# Designing a minibinder for Ruminococcus DXB92_02580

The target is UPF0122 protein DXB92_02580 from Ruminococcus.

Target sequence: MSKDLRFAMLLDCYGEFLTPHQYRLTELYYCADLSLSEIAEIVGITRQGVRDGIKRGEQILQEMEDKLQFAARFNALRENYSAIASTLQSIQTQTADQPQVQTACREAMEAVHHGLELL

Starting binder sequence: MNDDRPLRIIREKLGDEKFEYLISFFRRRRRHRHHRRRSYRKFLFLLAMASDKELEIVIDFVEKNA

Backbone model:
Amino acid sequence: MSKDLRFAMLLDCYGEFLTPHQYRLTELYYCADLSLSEIAEIVGITRQGVRDGIKRGEQILQEMEDKLQFAARFNALRENYSAIASTLQSIQTQTADQPQVQTACREAMEAVHHGLELL
Amino acid sequence: MNDDRPLRIIREKLGDEKFEYLISFFRRRRRHRHHRRRSYRKFLFLLAMASDKELEIVIDFVEKNA
């Protein structure tokens, strides 16, 4: 079984939809990058039990993304903030001798950086 | 976690009964997971931004798993 690391991102968005057991197994597998055997030892269940729990977690994560697209929207917001930052930098370059514009761009850039930190 | 704006927005969208139903489900699931702070904050943010149709999807999930 090869790891689809997209599930680490989905877990970040939808982890609240998993039971505690599903979350723990899925997090150990995708975020801590442990093998099924290592997880089985840590949790105290069989390797098959670990595989089954991760598979159920993956199904929930994928179902929610198929229906809600929150991860895709989160990434789109990040891309939008980055584009706004690039535009603001271009405006600052073109208006070096206009202090009111420079101040407005700095204030807008701070808002962009704050938004990116929330993502 | 000190910013209650996402919770107020979600409550305004759902009304008190649906809000309490939905939020208590997710609070019960969090009770024993100390490493989910960032995920929960992002989850509340996404719910606050969700459309009525998307909130119905979340409520449907809660109903099927309650």
């Amino acid at each position: 079984m090869s790891k689809d690391l997209r599930f680490a991102m989905l877990l970040d968005c939808y982890g609240e939809f998993l039971t505690p057991h599903q979350y723990r197994l899925t997090e150990l597998y995708y975020c801590a990058d442990l093998s099924l055997s290592e997880i089985a030892e840590i949790v105290g269940i069989t390797r098959q039990g670990v595989r089954d729990g991760i598979k159920r977690g993956e199904q929930i994560l994928q179902e929610m993304e198929d229906k809600l697209q929150f991860a895709a929207r989160f990434n789109a917001l990040r891309e939008n903030y980055s584009a706004i930052a690039s535009t603001l930098q271009s405006i600052q370059t073109q208006t070096a001798d206009q202090p009111q514009v420079q101040t407005a761009c700095r204030e807008a850039m701070e808002a962009v950086h704050h938004g990116l930190e929330l993502l | 976690m000190n910013d209650d704006r996402p919770l107020r927005i979600i409550r305004e969208k759902l009304g008190d009964e649906k809000f309490e139903y939905l939020i208590s489900f997710f609070r019960r699931r969090r009770r024993h997971r100390h490493h989910r702070r960032r995920s929960y904050r992002k989850f509340l943010f996404l719910l606050a931004m969700a459309s009525d149709k998307e909130l119905e999807i979340v409520i449907d999930f809660v109903e099927k798993n309650a």

Every structure and binding effect described here is computed, not measured.

## 1. Mutant at positions 29, 36 and 61

R29->T, R36->I and F61->L together give a poorer predicted binder than the starting design, which remains the baseline. In the baseline, binder R29 and R36 hydrogen-bond to the target backbone at F17 and G15, respectively, and R36 forms a salt bridge with target E16. Binder F61, in helix 4, rests against target F17, I60 and M64. The mutant cannot be placed reliably on the target, so it is unclear which change matters.

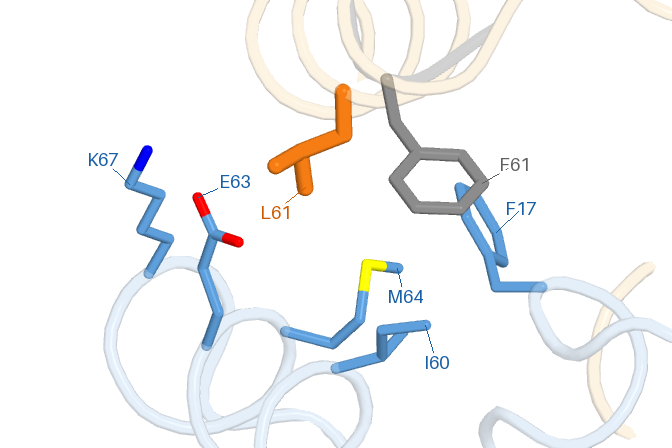
Binder F61->L, with the old side chain in gray, the new one in orange and target residues including F17, I60 and M64 in blue. These views use one predicted model apiece and draw its polar contacts as dashes; a bond that most other predictions lack is treated as absent in the text.

## 2. Mutant at positions 36 and 39

With R36->K and S39->A, predicted binding is about the same, and the baseline stays. The lysine in the binder loop keeps none of the arginine's steady contacts with target G15, E16 and Y23. Binder position 39, in helix 3, only grazes target D12 as either serine or alanine. The R36 salt bridge therefore seems dispensable here.

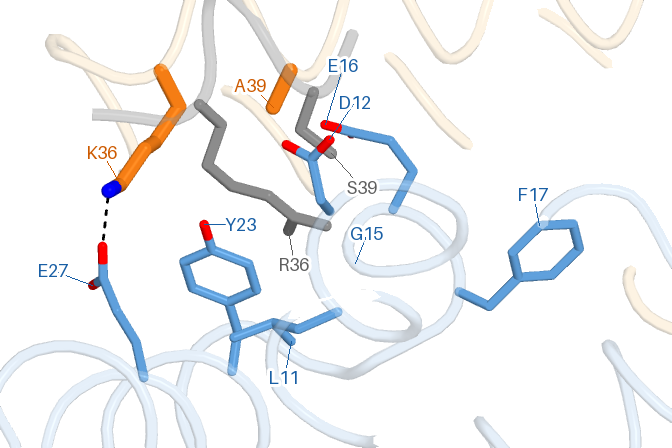
Binder R36->K and S39->A near target D12, G15, E16 and Y23.

## 3. Mutant at positions 46 and 54

The mutant carrying L46->N and E54->Q is a better predicted binder and becomes the baseline. In binder helix 3, N46 still lies against target F70 and F74 but lacks the leucine's contact with C13. In helix 4, Q54 gives up a salt bridge to target R73 and hydrogen-bonds to the backbone of target L68, against which it still packs. Binder V58 also reaches L68, while binder F61 loses target I60.

Unlike glutamate, glutamine can donate a hydrogen bond to a backbone carbonyl. That may explain the gain, although neither replacement is tested alone.

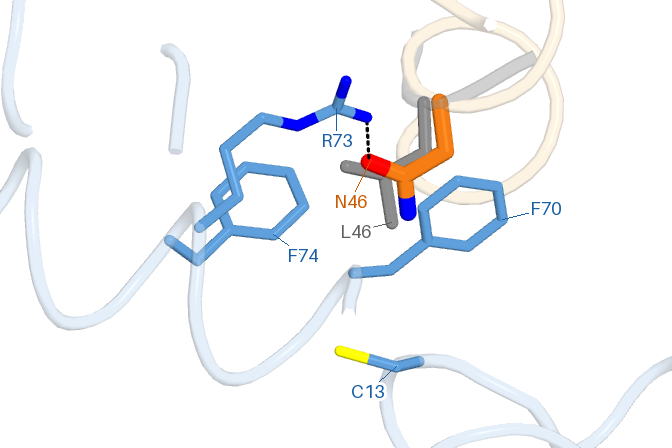
Binder L46->N beside target C13, F70, R73 and F74.

## 4. Mutant at positions 36, 40 and 42

Combining R36->N, Y40->H and K42->M yields a better predicted binder, and all three replacements carry forward. Binder N36 only brushes target Y23, where the arginine packs in the baseline. Binder H40 hydrogen-bonds to target E16 in place of the tyrosine's packing. M42 keeps the lysine's contacts with target D12, C13 and F74, minus the salt bridge to D12.

Elsewhere, binder R30 settles against target E16, and binder R33 gains a salt bridge to E16 and a hydrogen bond to the G15 backbone. An uncharged side chain may suit the partly nonpolar patch around target F74, but the rearrangement around E16 could matter as much.

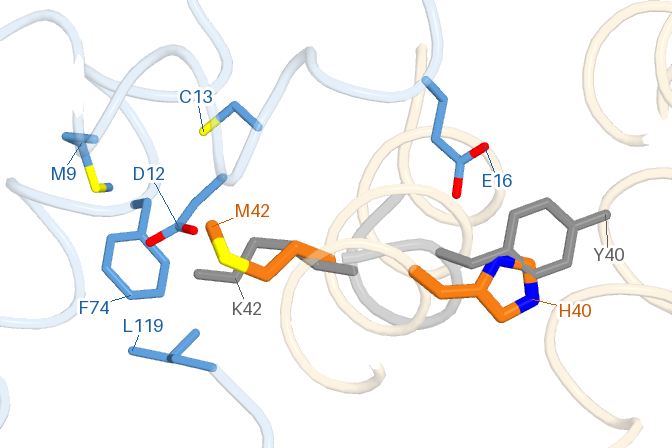
Binder K42->M and Y40->H with target D12, C13, E16 and F74.

## 5. Mutant at positions 29, 38 and 39

R29->W, R38->Q and S39->A make a poorer predicted binder, so none is kept. In binder helix 2, W29 covers target F17, L18 and T19 but lacks the arginine's hydrogen bond to the F17 backbone. Binder Q38 loses the salt bridge to target D12, and A39 has no hydroxyl to bond to that residue's backbone. These polar losses probably outweigh any relief from removing a positive charge near target R78.

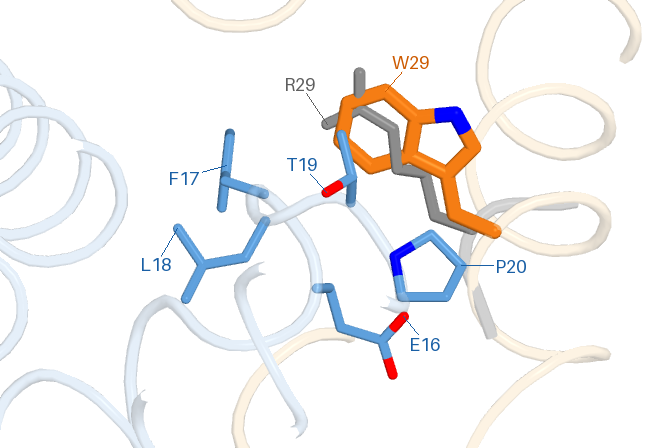
Binder R29->W alongside target F17, L18 and T19.

## 6. Mutant at positions 34 and 41

After H34->N and R41->D, the design is a comparable predicted binder, and the baseline is unchanged. Binder loop position 34 shifts from skimming target Y23 to skimming E27, while neighbouring H35 comes to rest on Y23. Binder D41 loses the arginine's faint contact with target E117 and L118. Both positions appear peripheral, which would explain why even a charge reversal is tolerated.

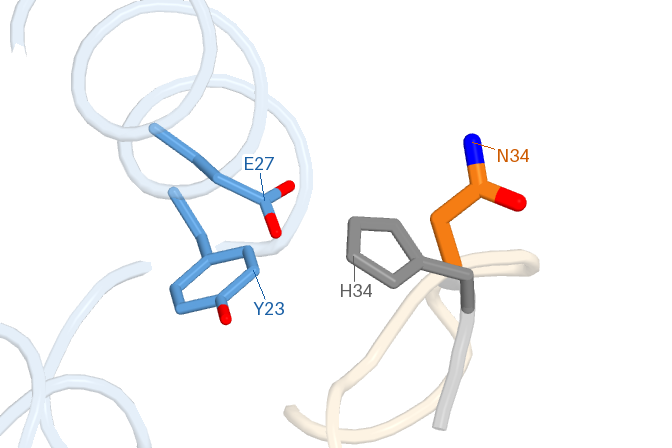
Binder H34->N near target Y23 and E27.

## 7. Mutant at positions 20, 34 and 40

The replacements E20->D, H34->N and H40->Y leave predicted binding essentially unchanged and are not adopted. Neither D20 nor N34 of the binder has a lasting contact with the target. Binder Y40 packs against target E16 instead of hydrogen-bonding to it, and S39 loses its bond to the target D12 backbone. Either ring seems acceptable at position 40.

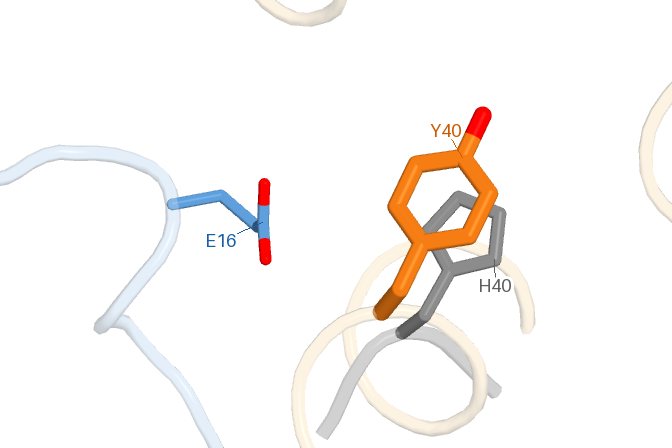
Binder H40->Y next to target E16.

## 8. Mutant at positions 30, 33, 43 and 50

With R30->E, R33->K, F43->L and A50->G, the mutant is a poorer predicted binder and is dropped. Binder E30 puts a negative charge beside target E16, where the arginine forms a salt bridge. K33 keeps the hydrogen bond to the target G15 backbone but also loses its pairing with E16. Binder L43 preserves the packing against target E16 and F17, whereas G50 loses target F70. Poorer charge matching around E16 is a plausible cause, though the replacements cannot be separated.

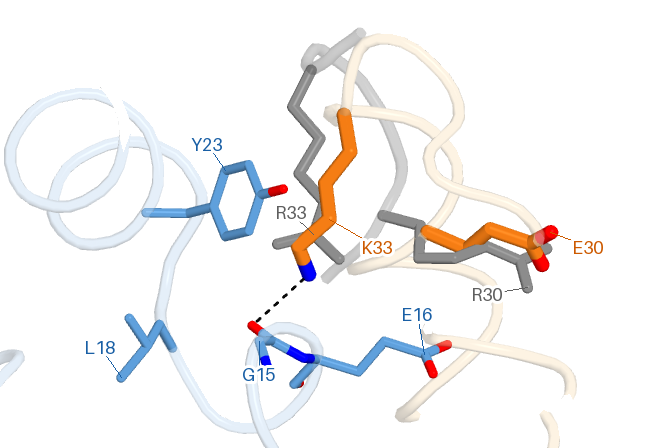
Binder R33->K and R30->E with target G15, E16 and Y23.

## 9. Mutant at positions 26 and 30

Pairing F26->N with R30->E produces a far poorer predicted binder, and the baseline holds. Binder F26, in helix 2, lies across target E16 and F17, while the small, polar asparagine hardly reaches E16. Binder E30 has no steady target contact, and R33 loses its bond to the target G15 backbone. The previous mutant also carries R30->E and suffers less, which suggests that the F26 ring matters, although the accompanying replacements differ.

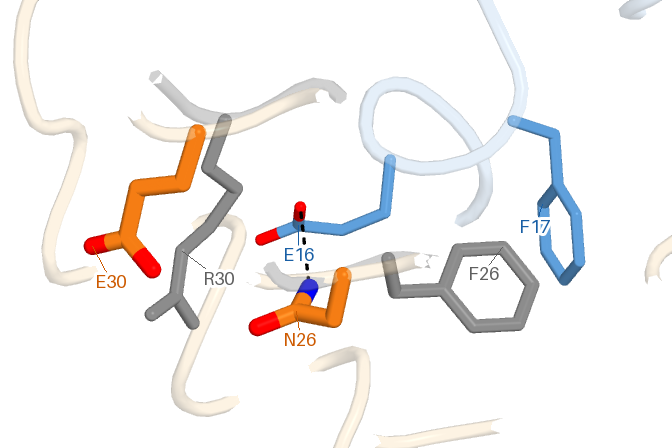
Binder F26->N and R30->E beside target E16 and F17.

## 10. Mutant at positions 26 and 34

F26->W with H34->R is a poorer predicted binder than the baseline and is set aside. Binder W26 still meets target E16 but no longer F17, and R34 has no stable partner. Binder F43 also loses target F17, and H40 loses its hydrogen bond to E16. The larger ring may fit badly enough to disturb its neighbours, so being aromatic is probably not sufficient at position 26.

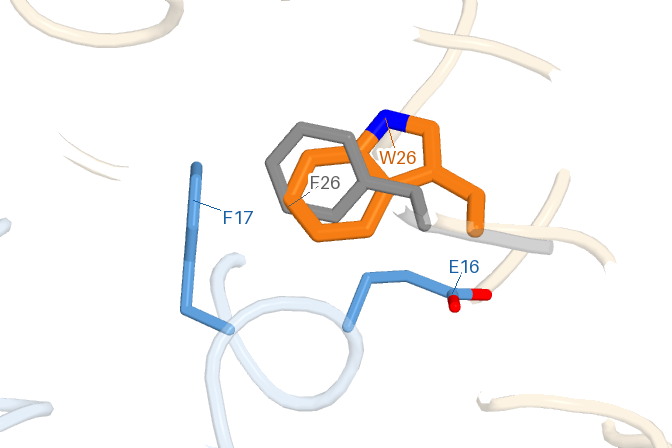
Binder F26->W near target E16 and F17.

## 11. Mutant at positions 30, 38, 57 and 61

Introducing R30->V, R38->V, I57->D and F61->L gives a much poorer predicted binder, which is discarded. In the baseline, binder R30 and R38 form salt bridges with target E16 and D12, respectively. Binder I57 leans on target K67 and L68, and F61 on target F17, I60 and M64.

No reliable bound arrangement emerges, so any explanation rests on chemistry alone. Valine cannot form salt bridges, and aspartate brings charge to a nonpolar contact. Mutant 1 shares F61->L and also cannot be placed, which casts suspicion on that replacement without isolating it.

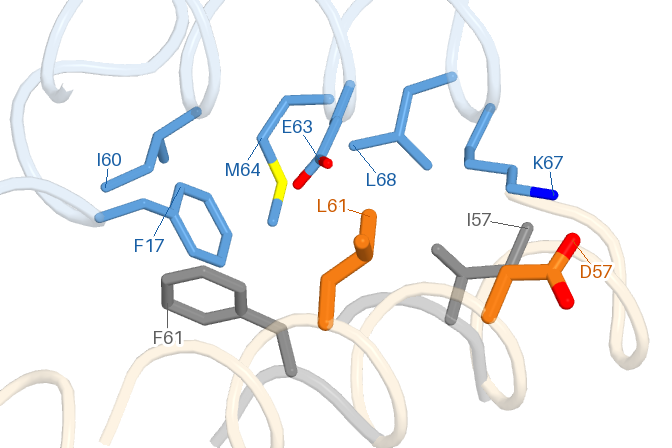
Binder F61->L and I57->D with target F17, M64, K67 and L68.

## 12. Mutant at positions 40 and 64

The H40->Y and K64->E mutant is about as good a predicted binder as the baseline, which is retained. Binder Y40 again exchanges a hydrogen bond to target E16 for packing. Binder position 64, in helix 4, makes no persistent target contact with either charge. As in mutant 7, histidine and tyrosine look interchangeable at position 40.

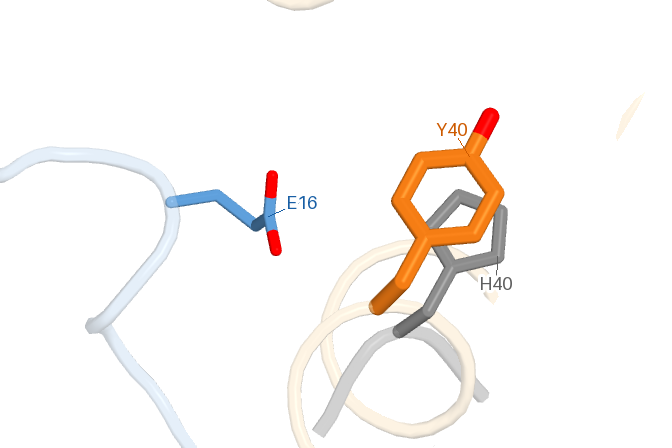
Binder H40->Y beside target E16.

## 13. Mutant at positions 31, 33 and 43

R31->M, R33->K and F43->V result in a poorer predicted binder and do not carry forward. Binder position 31 engages the target neither before nor after. K33 loses the arginine's contacts with target G15, E16 and Y23. Binder V43 still touches target E16 but not F17, perhaps because valine is too short. Either loss could account for the outcome.

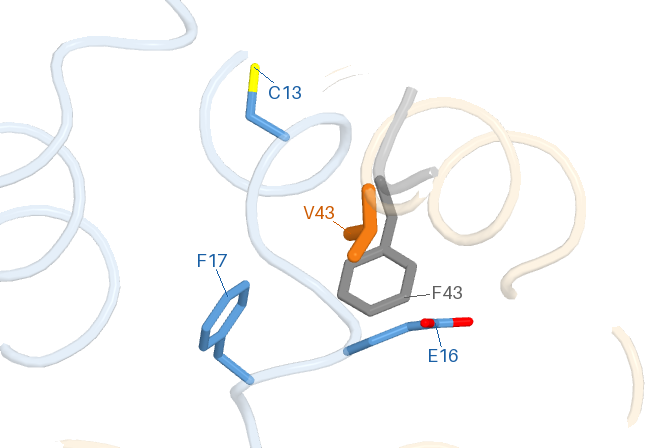
Binder F43->V near target C13, E16 and F17.

## 14. Mutant at positions 34, 40, 43 and 45

Together, H34->N, H40->Y, F43->L and F45->R make a better predicted binder, which becomes the baseline. In binder helix 3, R45 hydrogen-bonds to the backbone of L119, the target's last residue, replacing the phenylalanine's packing there. Binder L43, unlike valine, reaches both target E16 and F17. Y40 packs against E16 and bonds to it through its own backbone, while N34 makes no steady contact.

Binder S39 switches its hydrogen bond from target D12 to E16. Binder R30 stops packing against E16, and M49 loses a backbone bond to target R73. Because H34->N and H40->Y make little difference in mutant 7, F45->R and F43->L are the likelier sources of the gain, though neither is isolated.

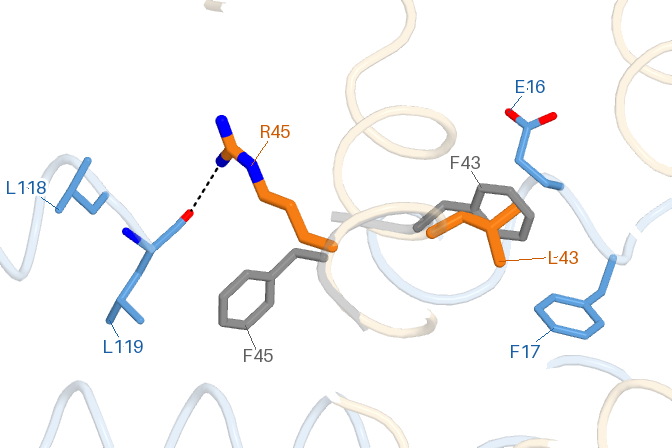
Binder F43->L and F45->R with target E16, F17, L118 and L119.

## 15. Mutant at positions 26, 29, 39 and 61

With F26->L, R29->L, S39->K and F61->I, the design is a far poorer predicted binder, and the baseline stands. Binder L26 still contacts target E16 and F17, but L29 cannot make the arginine's hydrogen bond to the F17 backbone. I61 leaves F17 and sits against target E63 and M64. Binder K39 pairs with target D12 instead of bonding to E16, while R38 and M42 lose their salt bridge and packing with D12, respectively.

The binder shifts on the target, and Y40 loses its backbone bond to E16. New contacts from binder F25, N46 and L47 apparently do not compensate.

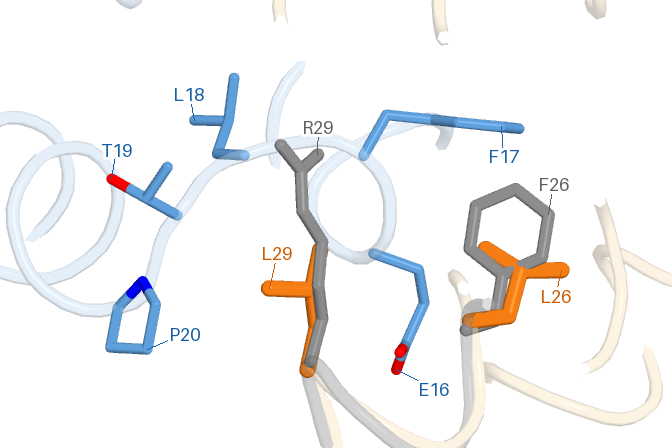
Binder R29->L and F26->L alongside target E16, F17 and T19.

## 16. Mutant at positions 26, 33, 40 and 54

The combination of F26->M, R33->N, Y40->K and Q54->V is a much poorer predicted binder and is not kept. Binder M26 and K40 only graze target E16, losing the packing that the rings provide, and the lysine forms no salt bridge despite its charge. Binder V54 nestles against target L68 and F70 but gives up the hydrogen bond to the L68 backbone. Binder R33 has no steady contact in this baseline, so the other replacements are the more probable causes.

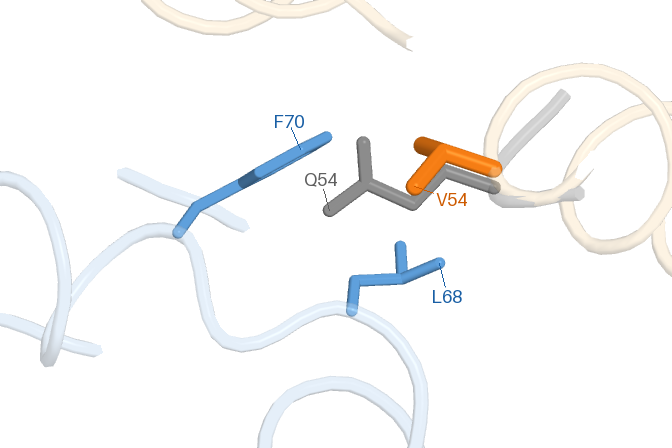
Binder Q54->V beside target L68 and F70.

## The final design

Mutant 14 is the best design overall and a far better predicted binder than the start, with a confidently modelled interface. It carries H34->N, R36->N, K42->M, F43->L, F45->R, L46->N and E54->Q, with position 40 back to its original tyrosine.

Final sequence: MNDDRPLRIIREKLGDEKFEYLISFFRRRRRHRNHNRRSYRMLLRNLAMASDKQLEIVIDFVEKNA

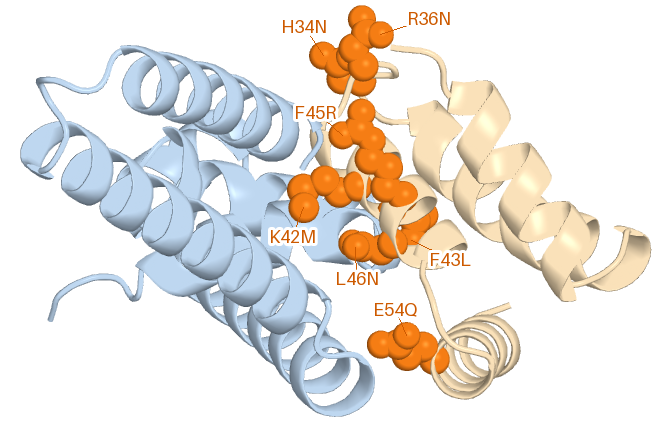
The final complex, with the target in pale blue, the binder in pale orange and side chains that differ from the start as orange spheres.

## What this target wants from a binder

The predictions favor nonpolar packing around target F17, supplied by binder F26, V58, F61 and leucine or phenylalanine at 43. Binder I57 and V58 extend this surface to target L68. Every mutant that replaces F26 or F61 is a poorer predicted binder, although each also carries other replacements.

Around this core, they favor hydrogen-bond donors that reach the target backbone: binder R29 to F17, Q54 to L68 and R45 to L119. The target's acidic D12 and E16 are well matched by arginine at binder 38, serine at 39 and tyrosine or histidine at 40, with binder R37 also pairing with E16 in the final design. Methionine at 42 and asparagine at 46 accompany gains, while binder positions 20, 41 and 64 tolerate the replacements tried.

The predictions argue against a negative charge at binder 30 or 57, a side chain as short as valine at 43, and exchanging the backbone hydrogen bonds at 29 or 54 for nonpolar packing alone.